User: The target is ATP synthase subunit delta from Streptococcus sanguinis: MDKKQYAIIEKYALPFVQTVFEKGQQEDVFEKLSQIKAVFAETGLADFLSHIGISDHEKEKSLRLFQNSGSQLLDNLIEIVILNHREDLFYEIVLESQHQLEKISNEFEVTLRSVQPLTASQKEKIRPIIEQKMGLKVRSLKEELDSSLIGGFVISANNKTIDASIKRQLQVIKEKLK
The starting antibody Fv, numbered sequentially along each chain, is: VH: EVKLLESGPGLVQPSQTLSLTCTVSGFSLTKSHISWVRQPPGKGLEWIAAIYAAGSTDYNSALKSRLSINRDTSKSQVFLKMNSLQTEDTAIYFCTRGGSKKKEGYWGPGTMVTVSS VL: DIQMTQSPPSLSASLGDKVTITCQASQDISDKVAWYQQKPGKAPRQLIRYASELSLGTPSRFSGSGSGRDFSFSISNVASEDIASYYCLQGRGELTFGAGTKLEIK

Folding the sequences together gives this model.
């Protein structure tokens, strides 16, 4: 994502999130944003909205399906995105808005990448370590399998990464042997 | 592997109907948007029509009265018909799946259509 | 109908040059411009979308800029494989291409 697009995305997300917070609607809006993300994950809508060869009218129709959400603030955000013809950035605005809500609460979805799933006992032990090391609360722990790590794990949240993989350790050893 | 391939009649006479087929592979028509673009010999590009993943269609407004775009998703085919052909409809006709943030754009090699008595 | 006035219609460059092509829209189209490359005898390929975003697989020596009505496309360090015609496309309304620019290498 280039710096120009990110600046545009922030122009929508930051004022929206600030208003949501001022009105005490953080939990309701966070849940509604999650529901929108689920639709994007299950469909080709992100590609549709970002396709320069599709008319603004067709993109507008698609976004209006999310209006009447039960949140006046979210419905207003959607209307502003449509009026400014920025349907192409809507998914990114949703992602950034949710990220900003996480930053306000200091409670994040944490991604754990590993070669094999961790046991329930391992997850229980690692949660307080993550919170201490990253200075945040864990909202949820999302596991992703990544056989390229060879072993160990990588933890990501709030644009921070803790890399405790065997792949990383082997790379460090290779550099020392040069 | 993503591929698009146009097929058509090559030579047609004025006033006849053009029928073109775009056969695709490596992706689903129900999750992709297909457009037709033409290029007269030695000239630039002109967008003609599109059919979207959900089945809705768009047409070049100057050509709309003569155009029809349809598809058969089970055969991975998109069809373009153009009525009342004239010599200025002579062009290479391309079908294309446009690119997005996550998907690379692809074009067929094009099929030449010559409209001549 | 939105028209794209593209210039120049042709240009000649030496290897390693930087070249710039412009398009002017007949009305405000925000950043809804794409740039296409068409090598001789080949289908077009999208290089730039939304005025400045590189399409997947586009080398970084290609760039685009502009907003509103005035847009530019540049190739830095021109190479022999850049011999092609280049077209802008507006995506605000019904899709229209510029007339094209033919790039030749001296």
């Amino acid at each position: 994502m280039d710096k120009k697009q990110y600046a545009i995305i922030e122009k929508y997300a930051l004022p929206f999130v600030q208003t949501v917070f001022e009105k005490g609607q953080q939990e309701d809006v966070f849940e509604k944003l999650s529901q929108i993300k689920a639709v994007f994950a299950e469909t080709g809508l992100a590609d549709f909205l970002s396709h320069i060869g599709i008319s603004d009218h067709e993109k507008e129709k698609s976004l209006r399906l999310f209006q009447n959400s039960g949140s006046q603030l979210l419905d207003n955000l959607i209307e502003i995105v449509i009026l400014n013809h920025r349907e192409d950035l809507f998914y990114e605005i949703v992602l950034e808005s949710q990220h900003q809500l996480e930053k306000i609460s200091n409670e994040f979805e944490v991604t754990l990448r590993s070669v094999q799933p961790l046991t329930a006992s391992q997850k229980e032990k690692i949660r307080p370590i993550i919170e201490q090391k990253m200075g945040l609360k864990v909202r949820s722990l999302k596991e992703e399998l990544d056989s390229s790590l060879i072993g160990g794990f990588v933890i990501s949240a709030n644009n921070k990464t803790i890399d405790a993989s065997i792949k990383r350790q082997l790379q460090v050893i290779k550099e020392k042997l040069k | 592997e993503v591929k698009l391939l146009e097929s058509g009649p090559g030579l047609v006479q004025p006033s006849q109907t053009l029928s073109l087929t775009c056969t695709v592979s490596g992706f689903s028509l129900t999750k992709s948007h297909i457009s037709w673009v033409r290029q007269p010999p030695g000239k630039g590009l002109e967008w003609i029509a599109a059919i979207y993943a959900a089945g809705s269609t768009d047409y070049n407004s100057a050509l709309k009265s003569r155009l029809s775009i349809n598809r058969d998703t089970s055969k991975s085919q998109v069809f373009l018909k153009m009525n009342s052909l004239q010599t200025e409809d002579t062009a290479i006709y391309f079908c294309t799946r446009g690119g997005s943030k996550k998907k690379e754009g692809y074009w067929g090699p094009g099929t030449m259509v010559t409209v001549s008595s | 109908d939105i028209q794209m006035t593209q210039s120049p219609p042709s240009l000649s460059a030496s290897l390693g040059d930087k070249v710039t092509i412009t398009c002017q829209a007949s009305q405000d189209i925000s950043d809804k411009v794409a740039w296409y490359q068409q090598k001789p005898g080949k289908a077009p390929r999208q290089l730039i979308r939304y005025a400045s975003e590189l399409s997947l697989g586009t080398p970084s020596r290609f760039s685009g800029s502009g907003s509103g009505r005035d847009f530019s496309f540049s190739i830095s360090n021109v190479a022999s494989e850049d011999i092609a015609s280049y077209y802008c496309l507006q995506g605000r309304g019904e899709l229209t291409f510029g007339a094209g620019t033919k790039l030749e290498i001296k």

Expert: All structures and binding effects here are predicted from modelled interfaces, not measured.

User: Heavy-chain Ser100, in CDR-H3, hydrogen-bonds to and rests against target Asp47. Does Ser100→Asn leave binding better or worse?

Expert: Neither; predicted binding is about equal. Asn keeps the hydrogen bond, which may be enough, although it loses the packing and heavy-chain Lys103 lets go of Asp47. The starting design remains the parent.

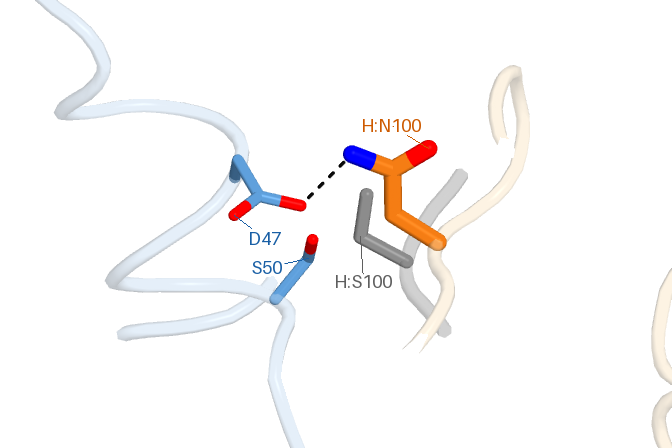
Heavy-chain Ser100→Asn near target Asp47 and Ser50, with the old side chain gray, the new one orange and target residues blue. Each close-up shows one of several predicted models, with close polar atoms joined by dashes; the text counts only contacts that most of the models share.

User: Light-chain Glu53, in CDR-L2, hydrogen-bonds to target Gln5. How does Glu53→Asp alter recognition?

Expert: Predicted recognition is unchanged, so Glu stays. The shorter acid still reaches Gln5, but sits near the like-charged target Asp2, and light-chain Arg49 loses its bond to the target's Ser50 backbone.

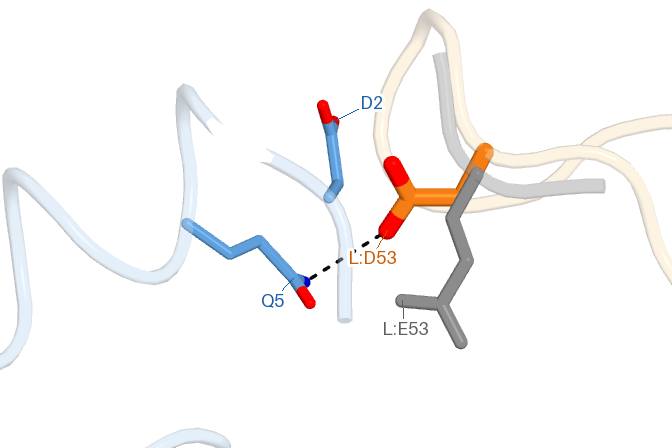
Light-chain Glu53→Asp with target Asp2 and Gln5.

User: Heavy-chain Tyr52, in CDR-H2, packs against target Phe48 and Ile54. Light-chain Lys32, in CDR-L1, salt-bridges target Asp56, contacts His85 and its backbone, and lies near Lys59. What does heavy-chain Tyr52→Val/light-chain Lys32→Asp do to affinity?

Expert: Predicted affinity decreases, and the model finds no reliable binding arrangement. Removing a ring from a hydrophobic patch and placing an acid beside Asp56 could each hurt. Neither is kept.

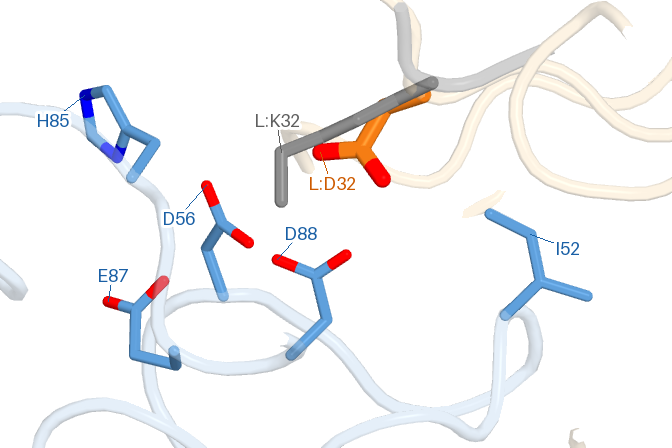
Light-chain Lys32→Asp with target Asp56, His85 and Asp88.

User: Is heavy-chain Tyr52→Phe, at that contact with target Phe48 and Ile54, better or worse?

Expert: Better, by prediction, and it becomes the parent. Phe keeps both contacts and adds target Glu58. Heavy-chain Asp58 also meets Glu58, and light-chain Arg92 gains a backbone-to-backbone hydrogen bond with target Asp56. Shedding the hydroxyl may let the ring settle more closely.

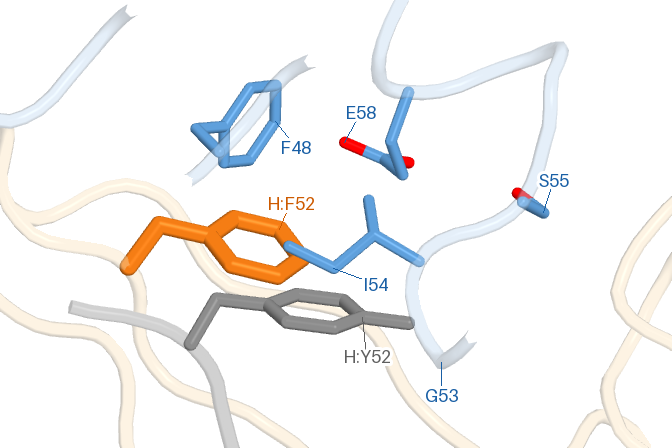
Heavy-chain Tyr52→Phe with target Phe48, Ile54 and Glu58.

User: Light-chain Lys32 lies against target Asp56, salt-bridges it and bonds to the His85 backbone. How does Lys32→Tyr affect recognition?

Expert: Predicted recognition worsens, with no dependable placement on the target. A bulky, neutral ring probably cannot replace the charge pair, so Lys stays.

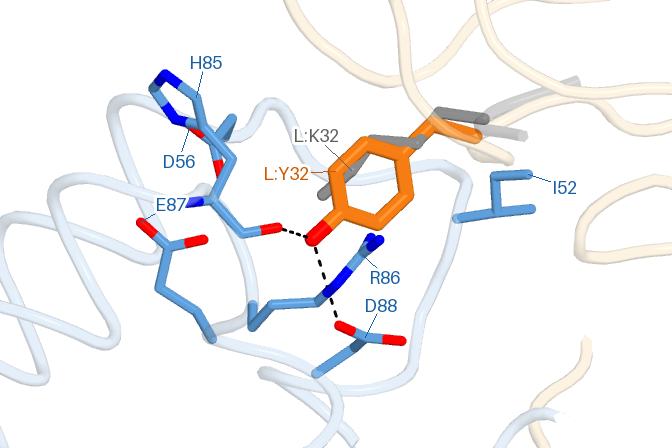
Light-chain Lys32→Tyr with target Asp56, His85 and Asp88.

User: Light-chain framework Arg49 and CDR-L2 Tyr50 both hydrogen-bond to the target's Ser50 backbone. Tyr50 also bonds to target Lys59 and packs against Ser50, Ile52 and Asp88. Evaluate Arg49→Gly/Tyr50→Phe.

Expert: There is no discernible effect on predicted affinity, and the parent stands. Those hydrogen bonds vanish, as does the salt bridge from heavy-chain Lys103 to target Asp47. Phe retains all the packing, suggesting that the ring matters most.

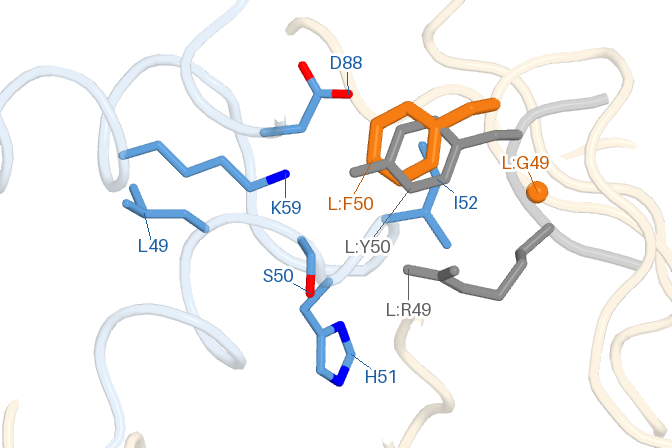
Light-chain Arg49→Gly/Tyr50→Phe with target Ser50, Ile52, Lys59 and Asp88.

User: Heavy-chain Ser100 still hydrogen-bonds to target Asp47. Is Ser100→Leu better or worse?

Expert: Far worse in the prediction, which yields no trustworthy complex, so it is dropped. Unlike Ser and Asn, Leu has no side-chain hydrogen-bond donor, and it probably crowds the carboxylate with a greasy group.

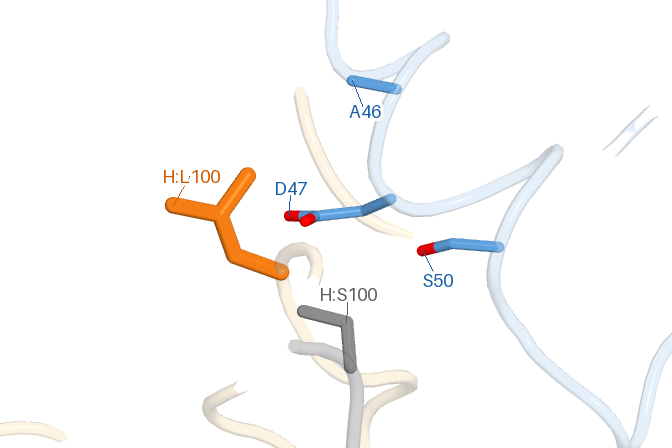
Heavy-chain Ser100→Leu with target Asp47 and Ser50.

User: Heavy-chain Gly98, in CDR-H3, bonds through its backbone to target His51. Light-chain Leu95, in CDR-L3, rests on target Gly53. How does heavy-chain Gly98→Ala/light-chain Leu95→Val alter recognition?

Expert: Modelled recognition is unchanged. Ala trades the hydrogen bond for packing against His51, and Val still touches Gly53. These modest swaps are not carried forward.

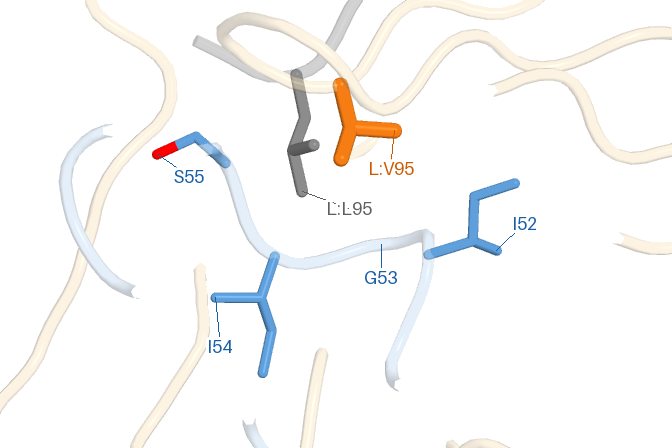
Light-chain Leu95→Val with target Ile52, Gly53 and Ile54.

User: Heavy-chain Phe52 contacts target Phe48, Ile54 and Glu58. What does Phe52→Asp do to affinity?

Expert: Predicted affinity decreases, and the binder's position becomes uncertain. An acid is probably a poor partner for two hydrophobic side chains and a glutamate. Phe stays.

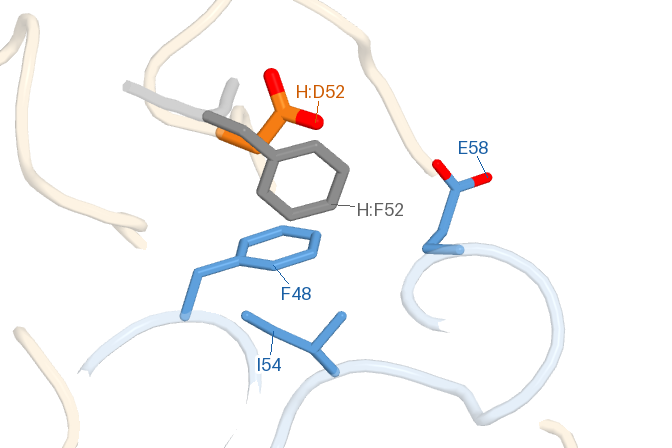
Heavy-chain Phe52→Asp with target Phe48, Ile54 and Glu58.

User: With light-chain Leu95 resting on target Gly53, is Leu95→Ser better or worse?

Expert: Predicted binding is better, making this the parent. Ser hydrogen-bonds to the Gly53 backbone. Glycine leaves its backbone accessible, so a small polar residue plausibly fits better than a branched hydrocarbon.

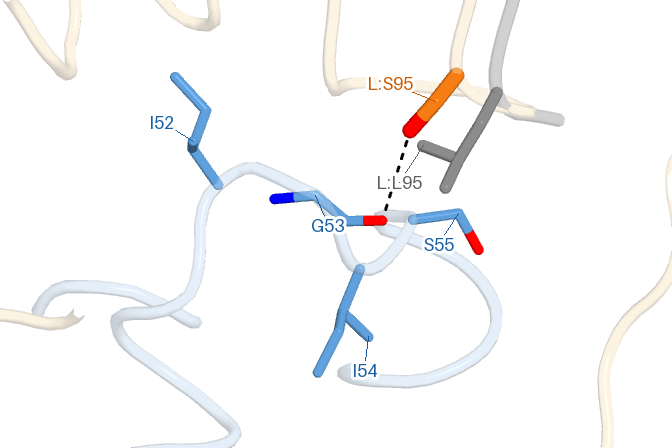
Light-chain Leu95→Ser with target Ile52, Gly53 and Ile54.

User: Light-chain Glu53 now only grazes target Gln5. Light-chain Arg92, in CDR-L3, has a salt bridge and a backbone bond to target Asp56 and leans on His85. How does Glu53→Gln/Arg92→His alter recognition?

Expert: Predicted recognition improves, and both mutations are kept. Gln brushes target Asp2 and Gln5. His keeps the backbone bond and the His85 contact, replacing the salt bridge with a hydrogen bond and packing against Asp56, while light-chain Lys32 stops packing there. Either a snugger fit or less negative charge near Asp2 could explain the gain.

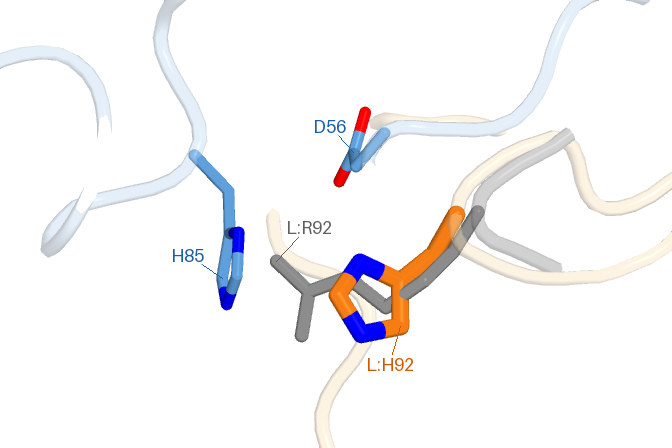
Light-chain Arg92→His with target Asp56 and His85.

User: Light-chain Ser30, in CDR-L1, skims target Arg86, and light-chain Ser95 bonds to the target's Gly53 backbone. Evaluate Ser30→Ile/Ser95→Trp.

Expert: Predicted affinity decreases sharply, so both are discarded. Ile meets target His85, and Trp packs against His51 and Gly53 while retaining the backbone bond. However, light-chain Lys32 loses a salt bridge to target Asp88. The added bulk may shift the interface, though neither mutation can be blamed alone.

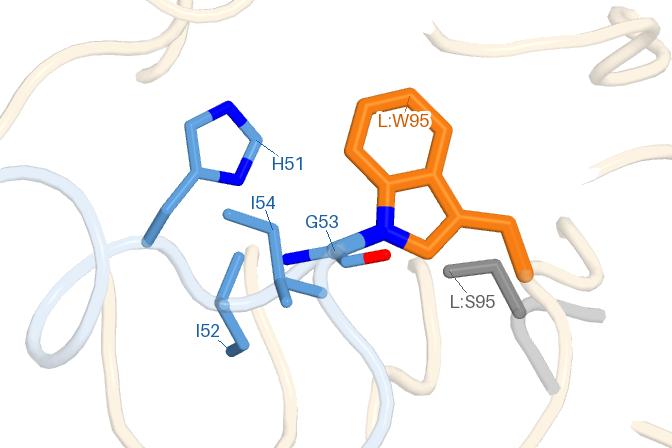
Light-chain Ser95→Trp with target His51, Gly53 and Ile54.

User: Heavy-chain Phe52 touches target Phe48, Ile54 and Glu58, while light-chain Tyr50 packs against Ser50, Ile52 and Asp88 and bonds to Ser50 and Lys59. Is heavy-chain Phe52→Tyr/light-chain Tyr50→Phe better or worse?

Expert: Worse, as modelled, and the parent stands. Heavy-chain Tyr52 loses Glu58, and light-chain Phe50 keeps its packing but neither hydrogen bond. A new bond from heavy-chain His33 to the target's Phe48 backbone apparently does not compensate.

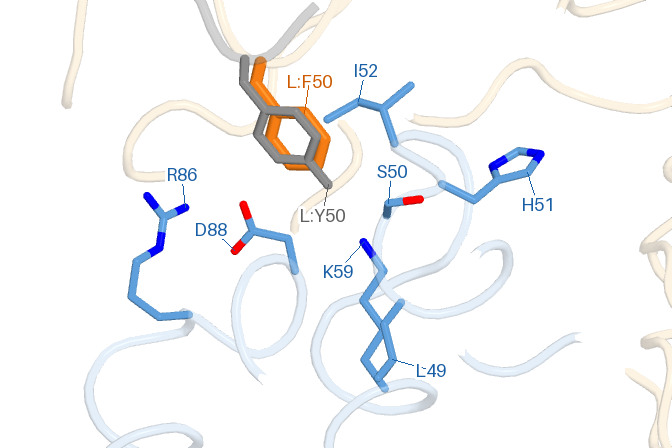
Light-chain Tyr50→Phe with target Ser50, Ile52, Lys59 and Asp88.

User: Light-chain Ser52, in CDR-L2, makes no consistent contact, and light-chain Ser95 bonds to the target's Gly53 backbone. How does Ser52→Tyr/Ser95→Ala alter recognition?

Expert: Predicted recognition improves, giving a new parent. Tyr reaches the target's N-terminus, hydrogen-bonding to Asp2 and lying against Asp2 and Lys4. Ala only grazes Gly53, and heavy-chain His33 gains a bond to target His51. The added N-terminal contact is a plausible cause, but the mutations are not separated.

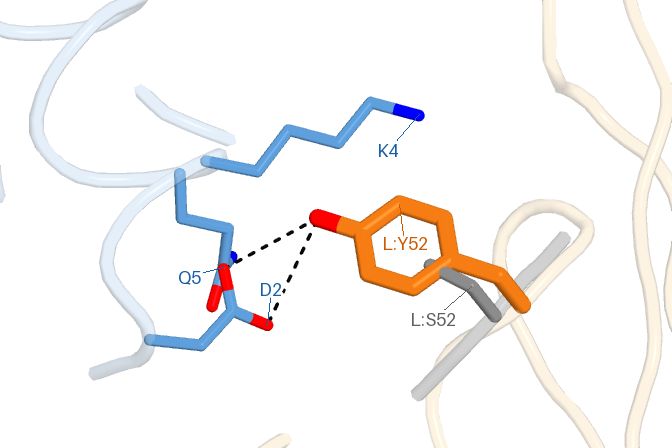
Light-chain Ser52→Tyr with target Asp2, Lys4 and Gln5.

User: Light-chain Tyr50 retains its contacts with target Ser50, Ile52, Lys59 and Asp88, and light-chain Ala95 grazes target Gly53. What does Tyr50→Gln/Ala95→Thr do to affinity?

Expert: Predicted affinity decreases, so neither is kept. Gln makes only a hydrogen bond to Asp88, and Thr bonds to the Gly53 backbone. Heavy-chain His33 trades its bond to target His51 for packing against Phe48. Losing the ring is the likeliest cost, though Thr may contribute.

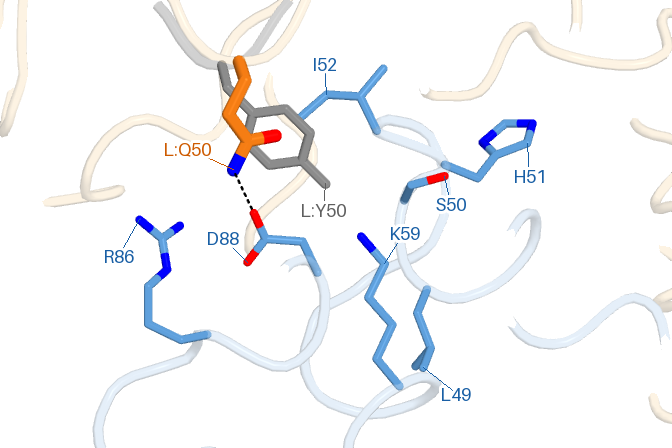
Light-chain Tyr50→Gln with target Ser50, Ile52, Lys59 and Asp88.

User: Light-chain Lys32 now bridges target Asp56 and Asp88, touches Ile52, bonds to the His85 backbone and sits near Arg86. Is Lys32→Arg better or worse?

Expert: Predicted binding is worse, so Lys stays. Arg keeps Asp56, Ile52 and the backbone bond, but pairs with target Glu87 instead of Asp88 and approaches the like-charged Lys59. Heavy-chain His33 loses target His51, and light-chain His92 loses His85. The larger group probably unsettles its neighbours despite preserving the charge.

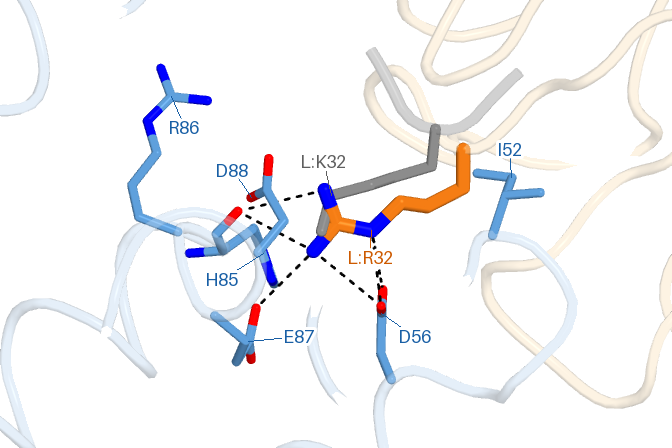
Light-chain Lys32→Arg with target Asp56, His85, Glu87 and Asp88.

User: Heavy-chain Phe52 still contacts target Phe48, Ile54 and Glu58. How does Phe52→Tyr alone alter recognition?

Expert: Predicted recognition is unchanged, and Phe stays. Tyr keeps all those contacts this time, while heavy-chain His33 shifts from target His51 to Phe48. Phe's earlier advantage therefore seems to depend on the surrounding residues.

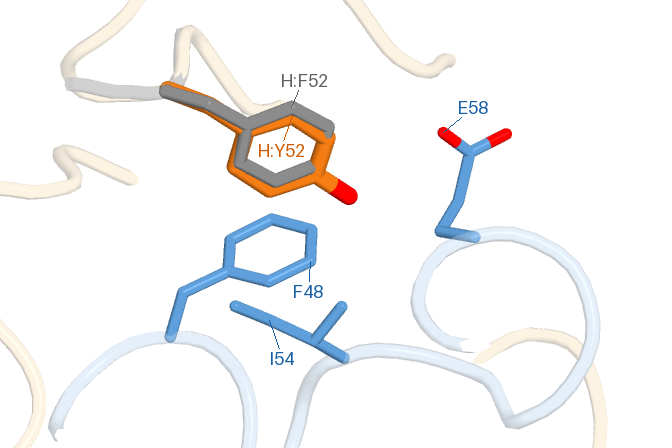
Heavy-chain Phe52→Tyr with target Phe48, Ile54 and Glu58.

User: Which design is best overall?

Expert: The current parent, carrying heavy-chain Tyr52→Phe and light-chain Ser52→Tyr/Glu53→Gln/Arg92→His/Leu95→Ala. It is predicted to bind far better than the start, with moderate confidence in its interface.

Its sequence is: VH: EVKLLESGPGLVQPSQTLSLTCTVSGFSLTKSHISWVRQPPGKGLEWIAAIFAAGSTDYNSALKSRLSINRDTSKSQVFLKMNSLQTEDTAIYFCTRGGSKKKEGYWGPGTMVTVSS VL: DIQMTQSPPSLSASLGDKVTITCQASQDISDKVAWYQQKPGKAPRQLIRYAYQLSLGTPSRFSGSGSGRDFSFSISNVASEDIASYYCLQGHGEATFGAGTKLEIK

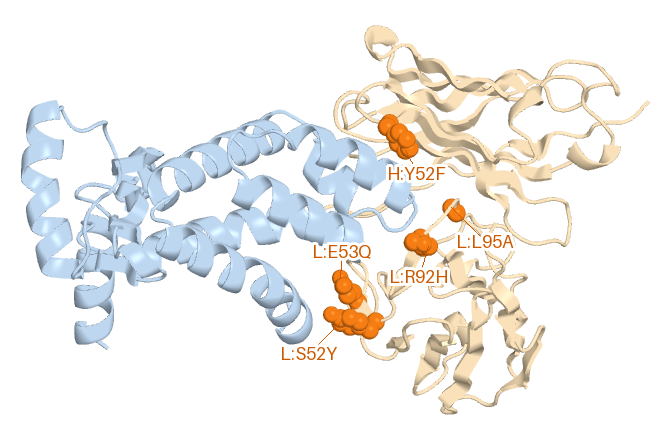
The whole final complex, with the target pale blue, the binder pale orange and side chains that differ from the start as orange spheres.

User: What does this target want from a binder?

Expert: The predictions favor aromatic rings against the target's stretch from Phe48 to Ile54: Phe or Tyr at heavy-chain 52, and a ring at light-chain 50, where Tyr is the safer choice. They favor a small hydrogen-bond donor at heavy-chain 100 facing target Asp47, Lys at light-chain 32 between target Asp56 and Asp88, and Ser or Ala at light-chain 95 beside target Gly53.

Light-chain His92 against target Asp56 and His85, and light-chain Tyr52 and Gln53 by the target's N-terminus, also look favorable, though each arrives with another mutation.

The predictions argue against Asp at heavy-chain 52, Leu at heavy-chain 100, and replacing light-chain Lys32, even with Arg. On the weaker evidence of paired mutations, they also discourage removing the ring at light-chain 50 or adding bulk at light-chain 30 and 95.